Client: The target is a DUF3861 domain-containing protein from Acidobacteriaceae.

Target sequence: MPLFRITVEPLPAASSALPEDASALVFDVDNHDDIIAIARRMNGRFDLDEPTSQAFAIGLKLFGEVILKNRQREPFSLIRPAMADFMKAVKGQHTSDSSAQ

Starting minibinder: GPDPYEIAKDILALFLAKYGVTTQRELRRREDEFERFFRREFKRRTGIDEDNDDDDVVDDIRFVFWNYLFPVFILYDDEDIRRMRRRAQ

Predicted complex (target, then binder):
């Protein structure tokens, strides 16, 4: 399974000073899929700009993996039908072709 | 229990081989047929009664299908499809 390092780094404010306890959150995850490749393939869908598309794709895959691994217990079991509907809809948008008329 | 990801990959490979699917376009065209095939095979491979269509069972299988196989519809090119098809041999 591919392994990824997720880094959430706070960005400086307009001030030049950062608090001493400002730090990045860093953790390693595995995923069944290449989540970077997915983010690249999903770029531009739904008229989202690139940072929003990447956040959406990465968020979708990270969240989905947690739900999948815990799918038999609450609260994670509760989202399964809606999540399946959503993922099907996202896939359908990928195949849309406005020139079909 | 068994890893649903490996089960899902095996079912995909079986479908591709059984129906001679070699392209992403063809797989997408047969999406509904593939999902019905997946439901039957997943039940069989996990010991769920073929006739058990309780809402919780159906919801679970559908979630597994879309969560594990969504990337196949997004990422796989035709060579990836052909490689996956050979997994069944």
């Amino acid at each position: 399974m591919p392994l990824f390092r997720i880094t959430v780094e706070p960005l400086p404010a307009a001030s030049s000073a950062l608090p001493e306890d400002a730090s990045a959150l860093v953790f390693d995850v595995d995923n069944h899929d290449d989540i970077i490749a997915i983010a690249r393939r999903m770029n531009g869908r739904f008229d989202l700009d690139e940072p929003t598309s990447q956040a959406f794709a990465i968020g979708l895959k990270l969240f989905g993996e947690v739900i999948l691994k815990n799918r038999q217990r609450e609260p994670f079991s509760l989202i399964r039908p809606a999540m399946a509907d959503f993922m099907k809809a996202v896939k359908g948008q990928h195949t849309s072709d406005s020139s079909a008329q | 229990g068994p890893d649903p990801y490996e089960i899902a990959k095996d079912i995909l490979a079986l479908f591709l081989a059984k129906y001679g699917v070699t392209t992403q376009r063809e797989l997408r065209r047969r999406e509904d047929e593939f999902e019905r095939f997946f439901r039957r095979e997943f039940k069989r491979r996990t010991g769920i009664d073929e006739d058990n269509d309780d809402d919780d069972v159906v919801d679970d299988i559908r979630f597994v299908f879309w969560n594990y196989l969504f990337p196949v519809f997004i990422l796989y090119d035709d060579e990836d499809i052909r490689r996956m098809r050979r997994r069944a041999q």

Consultant: All structures and effects here come from a prediction model, and real binding may differ.

Client: What does the first step, Phe63Leu in the binder's third helix, do?

Consultant: Phe63 rests against target Ile67, Leu68, Arg71, Arg80 and Met83. With leucine, computed binding goes up, and this becomes the parent. Leu63 reaches the same five residues, so a smaller hydrophobic group may simply fit this pocket more comfortably.

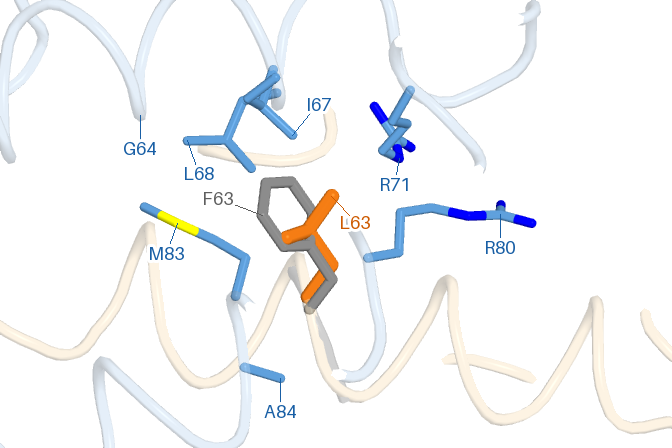
Phe63Leu near target Ile67, Leu68 and Met83, with the old side chain gray, the new one orange and target residues blue. Throughout, dashed lines are the polar contacts of just the one model drawn; the discussion ignores those that don't recur across predictions.

Client: What about Phe70Ile/Tyr76Leu?

Consultant: Phe70, also in helix 3, packs against target Met42, Met87, Val90 and Lys91; loop residue Tyr76 has no stable contact. Computed binding falls sharply, and the model cannot place the binder reliably. Losing the ring is the likelier cause, though the edits are not separated.

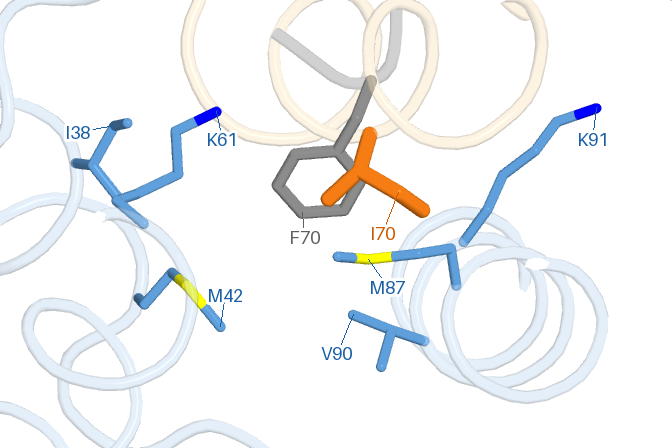
Phe70Ile beside target Met42, Met87 and Val90.

Client: And Phe70Leu/Asp77Val?

Consultant: This replaces the same ring, along with a loop aspartate that has no lasting target contact. Computed binding goes down. Leu70 keeps target Met87 and Lys91 but misses Met42 and Val90, suggesting it underfills the hydrophobic patch.

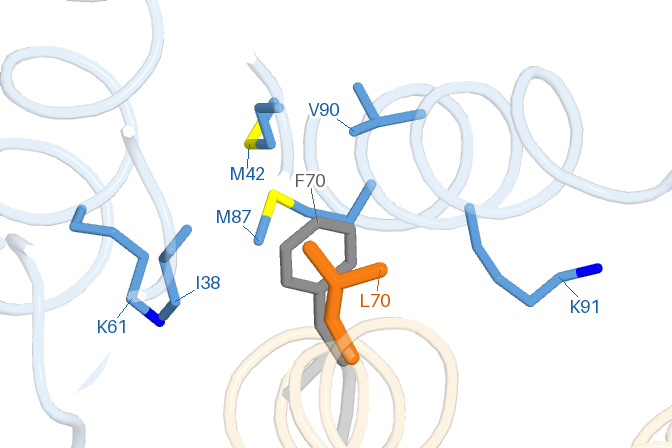
Phe70Leu with target Met42, Met87, Val90 and Lys91.

Client: How does Glu35Asp/Phe70Met fare?

Consultant: Glu35, in helix 2, only grazes target Lys88, while Phe70 occupies that patch. There is a large drop in computed binding, with no dependable docked arrangement. Flexible methionine may substitute poorly for a flat ring, although every Phe70 replacement so far has a companion edit.

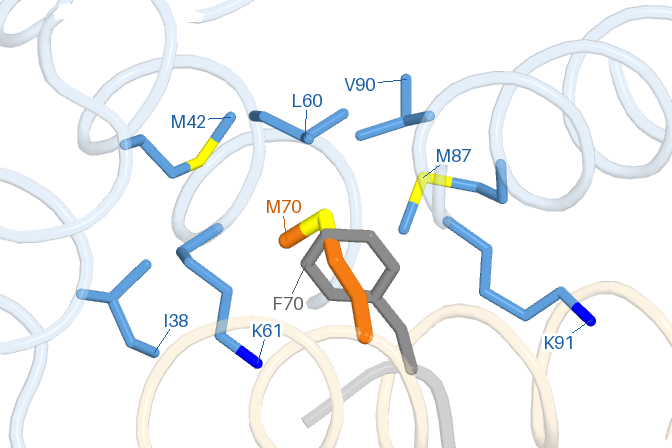
Phe70Met among target Met42, Leu60 and Met87.

Client: What happens with Glu31Pro?

Consultant: Glu31, in helix 2, forms a salt bridge with target Lys91. Computed binding goes down steeply. Pro31 hardly reaches the lysine; the edit removes a charge pair and probably disturbs the helix, since proline lacks a backbone hydrogen to donate.

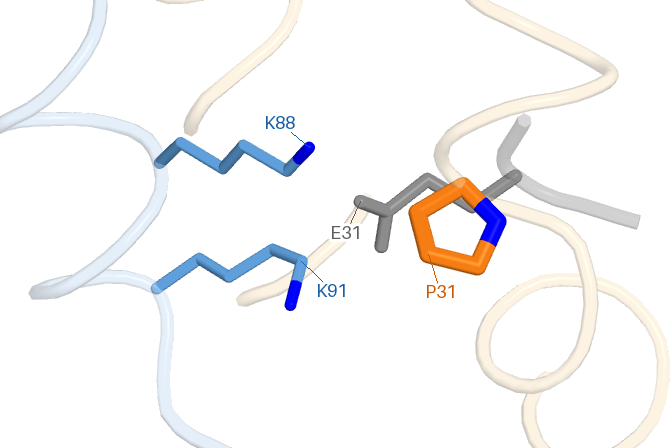
Glu31Pro near target Lys88 and Lys91.

Client: And Leu75Ala?

Consultant: Leu75, at the end of helix 3, covers target Ala37, Ile38 and Arg41. The edit lowers computed binding. Ala75 touches only Arg41, adding a backbone hydrogen bond that apparently cannot repay the lost hydrophobic contact.

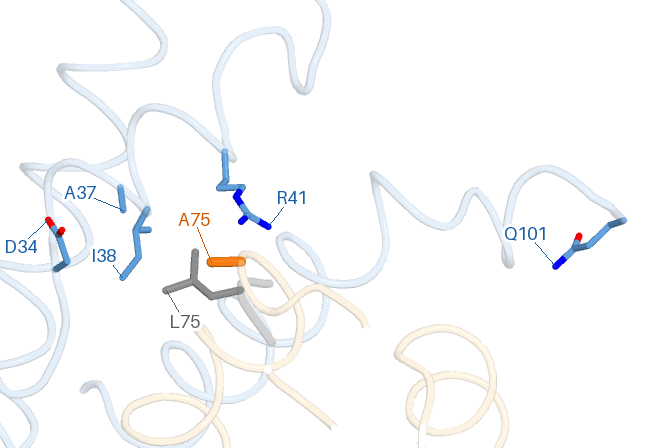
Leu75Ala beside target Ala37, Ile38 and Arg41.

Client: What does Arg28Asp/Asn67Gln do?

Consultant: Arg28, in helix 2, sits near the similarly charged target Lys91, and Asn67, in helix 3, touches target Leu68 and Met83. Computed binding rises, making this the parent. Asp28 pairs with Lys91, Gln67 meets target Gly64, Leu68 and Met87, and binder Glu31 and Asp32 gain salt bridges to target Lys88. Turning repulsion into attraction plausibly helps, but either edit could be responsible.

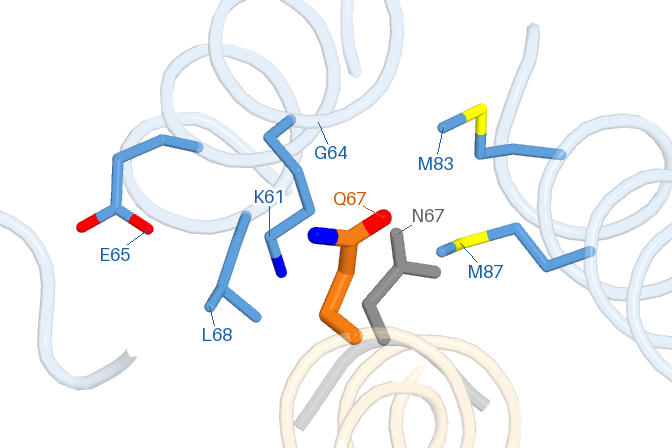
Asn67Gln with target Gly64, Leu68, Met83 and Met87.

Client: What about Asp56Glu/Trp66Ile?

Consultant: Both lie in helix 3: Asp56 pairs with target Arg80, and Trp66 lies over target Ala84, Met87, Lys88 and Lys91. Computed binding goes down a long way. Ile66 keeps those neighbours, but Glu56 scarcely meets Arg80, and the salt bridges from binder Asp28 to Lys91 and Glu31 to Lys88 disappear. Lost charge pairs and a smaller packing surface may both matter.

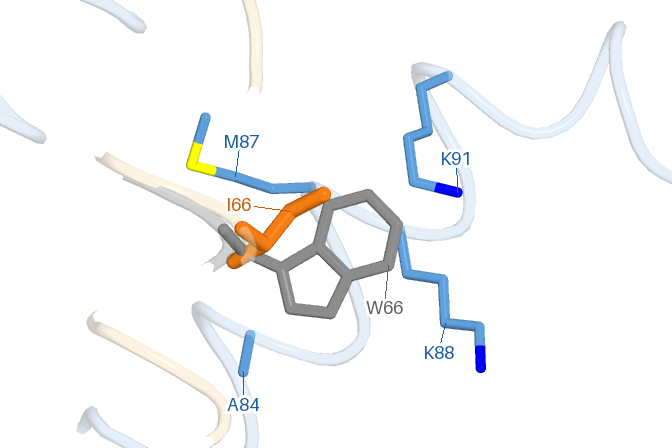
Trp66Ile against target Ala84, Met87, Lys88 and Lys91.

Client: And Leu63Asp?

Consultant: Leu63 fills the pocket around target Ile67, Leu68 and Met83, flanked by Arg71 and Arg80. Computed binding drops heavily. Asp63 retains only Arg80. Despite the arginines, the site seems to need a hydrophobic group, and burying a carboxylate is costly.

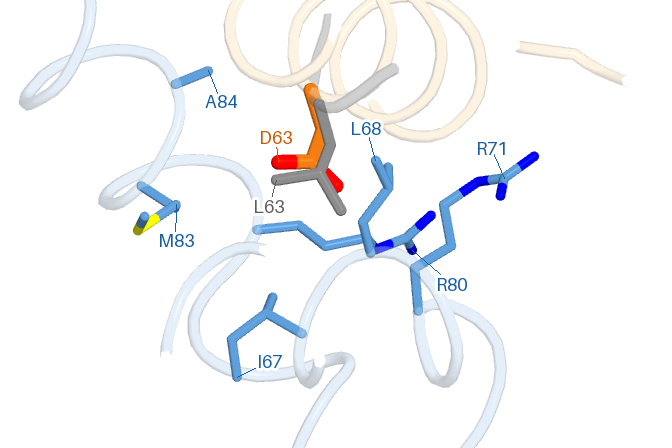
Leu63Asp near target Ile67, Arg71, Arg80 and Met83.

Client: How about Arg25Glu/Leu63Gly?

Consultant: Arg25, in helix 2, just brushes target Ala100, while Leu63 has its five pocket neighbours. The result is much lower computed binding. Glu25 makes no stable contact, and Gly63 only skims target Leu68 and Ala84. Glycine probably both empties the pocket and loosens the helix.

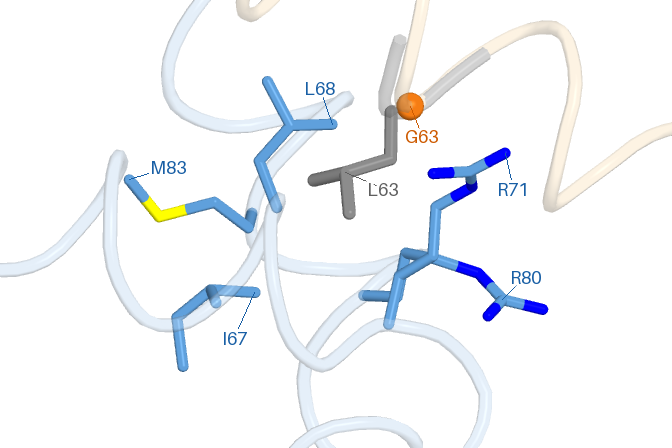
Leu63Gly with target Ile67, Leu68 and Met83.

Client: What comes of Arg29Trp/Gln67Tyr?

Consultant: Arg29, in helix 2, has marginal contact with target Ala100; Gln67 touches target Gly64, Leu68 and Met87. Computed binding holds about level, so the parent stays. Trp29 finds no steady partner, while Tyr67 adds hydrogen bonds to target Lys61 and Glu65. Binder Glu31 and Asp32 lose their bridges to target Lys88, perhaps cancelling that gain.

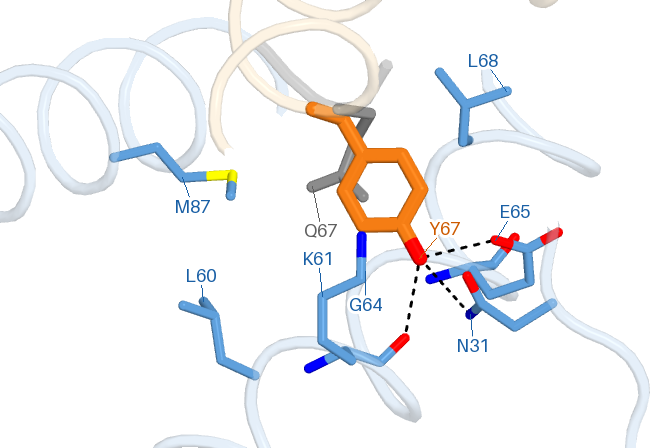
Gln67Tyr among target Lys61, Gly64, Glu65 and Leu68.

Client: And Phe42Tyr?

Consultant: Phe42, in helix 2, has no consistent contact with the target. Computed binding is essentially unchanged, and the edit is not kept. Tyr42 only grazes target Arg71, so its hydroxyl seems to have little to offer.

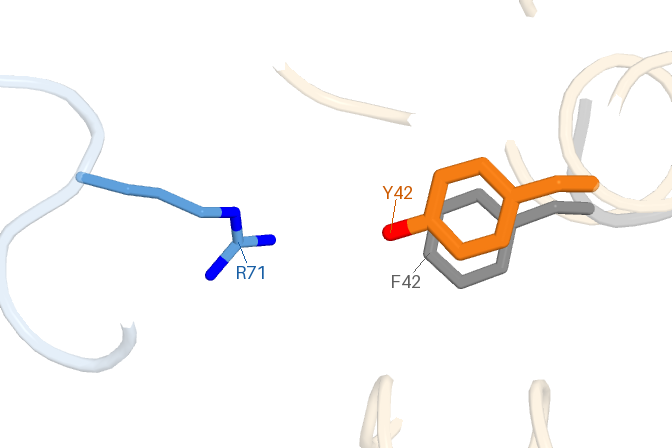
Phe42Tyr near target Arg71.

Client: What does Tyr5Phe/Asp60His do?

Consultant: Tyr5, in helix 1, leans on target His32. Asp60, in helix 3, makes a salt bridge to target Arg71 and a hydrogen bond to Gln72. Down goes computed binding. Phe5 still touches His32, whereas His60 rests on Arg71 without either polar link, which points to the missing carboxylate.

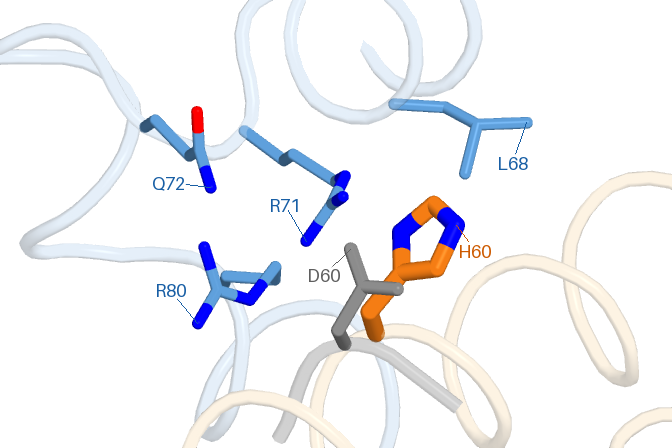
Asp60His beside target Arg71 and Gln72.

Client: And Asp32Thr/Asp59Glu?

Consultant: Asp32, in helix 2, pairs with target Lys88; Asp59, in helix 3, touches target Arg80 and Pro81. Computed binding declines. Thr32 loses its partner, and Glu59 keeps only Pro81. Either loss along this positively charged stretch could be the cause.

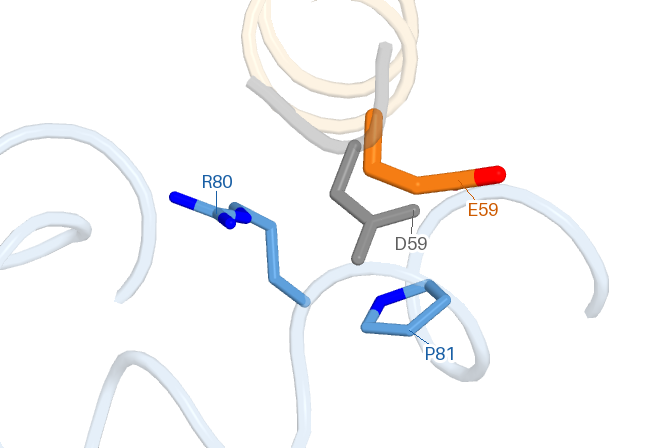
Asp59Glu with target Arg80 and Pro81.

Client: What about Glu6Asp/Lys43Ala/Ile74Met?

Consultant: Glu6 and Lys43, in helices 1 and 2, have no steady target contacts. Ile74, late in helix 3, touches target Arg41 and His94, with a backbone hydrogen bond to Arg41. Computed binding goes down. Met74 keeps His94 and trades Arg41 for target Met42. That trade might cost something, or the other edits might affect the binder's own helices.

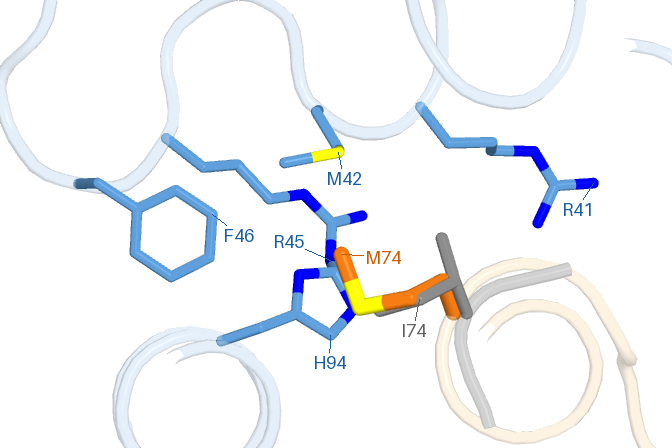
Ile74Met near target Arg41, Met42 and His94.

Client: How does Glu31Arg/Leu63Val/Phe73Val turn out?

Consultant: Glu31 bridges target Lys88 and Lys91, Leu63 fills its pocket, and Phe73, in helix 3, lies against Lys91. Computed binding plunges. Arg31 and Val73 barely reach Lys91, and Val63 keeps only target Arg80. Reversed charge and reduced packing are both plausible causes.

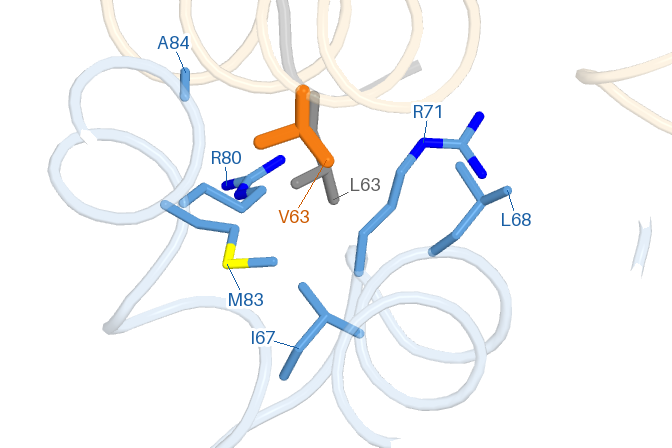
Leu63Val with target Ile67, Leu68, Arg80 and Met83.

Client: And Ile74Ala?

Consultant: Ile74 still sits against target Arg41 and His94. This brings a large fall in computed binding. Ala74 loses both, leaving a backbone hydrogen bond to target Arg45, so the position appears to need hydrophobic bulk.

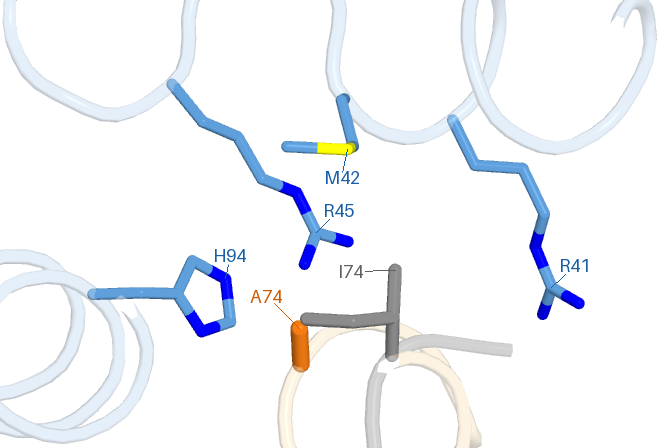
Ile74Ala beside target Arg41, Arg45 and His94.

Client: What about Asp56Glu/Leu63Lys?

Consultant: Asp56 pairs with target Arg80, which also borders Leu63's pocket. Computed binding goes far down, and no trustworthy complex emerges. Lysine would put positive charge in a hydrophobic site flanked by arginines, though Glu56 may share the blame.

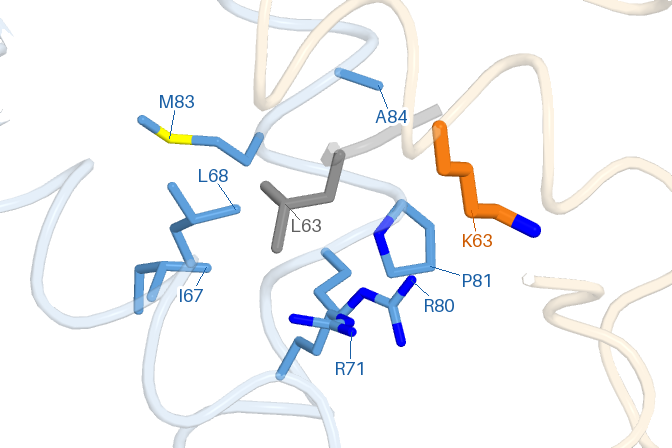
Leu63Lys among target Ile67, Arg71, Arg80 and Met83.

Client: And Leu14Glu/Pro71Ala/Ile74Met?

Consultant: Leu14, in helix 1, makes no stable target contact. Pro71, in helix 3, touches target Asp33 and Ile38, and Ile74 meets Arg41 and His94. Computed binding goes up, and these edits are kept. Glu14 has no steady partner and Ala71 only brushes Asp33, but Met74 reaches target Met42 while retaining Arg41 and His94. Binder Asp3 and Pro4 gain target His32 and Arg71, respectively, although the bridges to target Lys88 vanish. Removing proline may let the helix seat methionine better; since Ile74Met also appears in a losing step, it cannot take the credit alone.

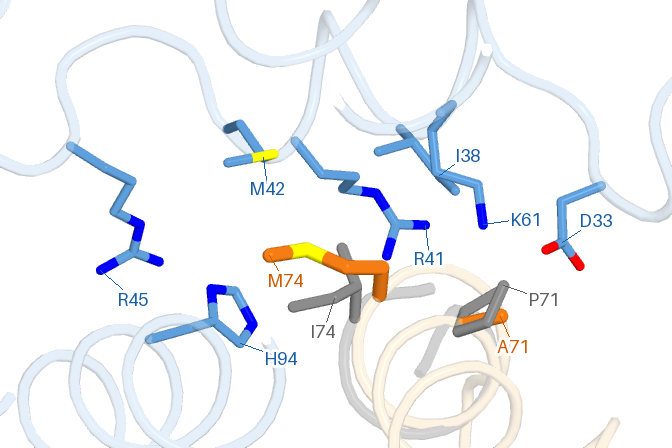
Ile74Met and Pro71Ala near target Asp33, Ile38, Arg41, Met42 and His94.

Client: Which design is best overall?

Consultant: That one, carrying Leu14Glu/Arg28Asp/Phe63Leu/Asn67Gln/Pro71Ala/Ile74Met. Its computed binding is far above the starting design's, and its interface is predicted with confidence.

Final sequence: GPDPYEIAKDILAEFLAKYGVTTQRELDRREDEFERFFRREFKRRTGIDEDNDDDDVVDDIRLVFWQYLFAVFMLYDDEDIRRMRRRAQ

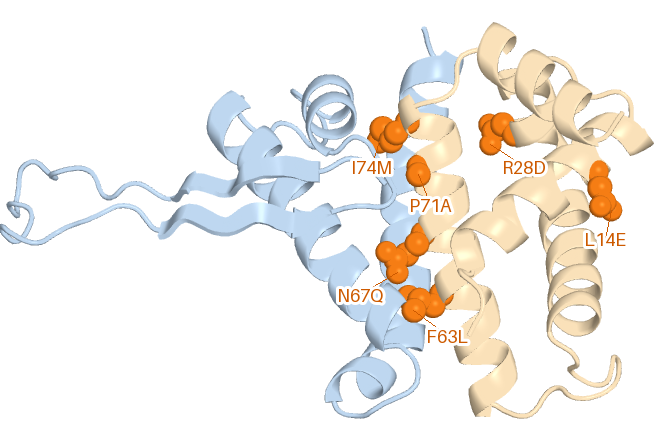
The final complex, with the target pale blue, the binder pale orange and side chains that differ from the start as orange spheres.

Client: So what does this target want from a binder?

Consultant: The predictions favor a hydrophobic face on helix 3. Leucine suits position 63, against target Ile67 and Met83, and phenylalanine suits 70, against target Met42, Met87 and Val90. Position 74 needs bulk near target Arg41 and His94, with methionine working alongside Ala71 and Glu14, and Leu75 covers target Ala37 and Ile38. Trp66 and Phe73 seem worth keeping, though neither is changed alone, while position 67 appears more tolerant.

Around that face, they favor acidic side chains opposite the target's positive charges: Asp28 and Glu31 at Lys91, Asp56 at Arg80 and Asp60 at Arg71. They disfavor charged or very small residues at 63, alanine at 74 or 75, replacing the ring at 70, proline at 31, and positive charge facing target Lys91.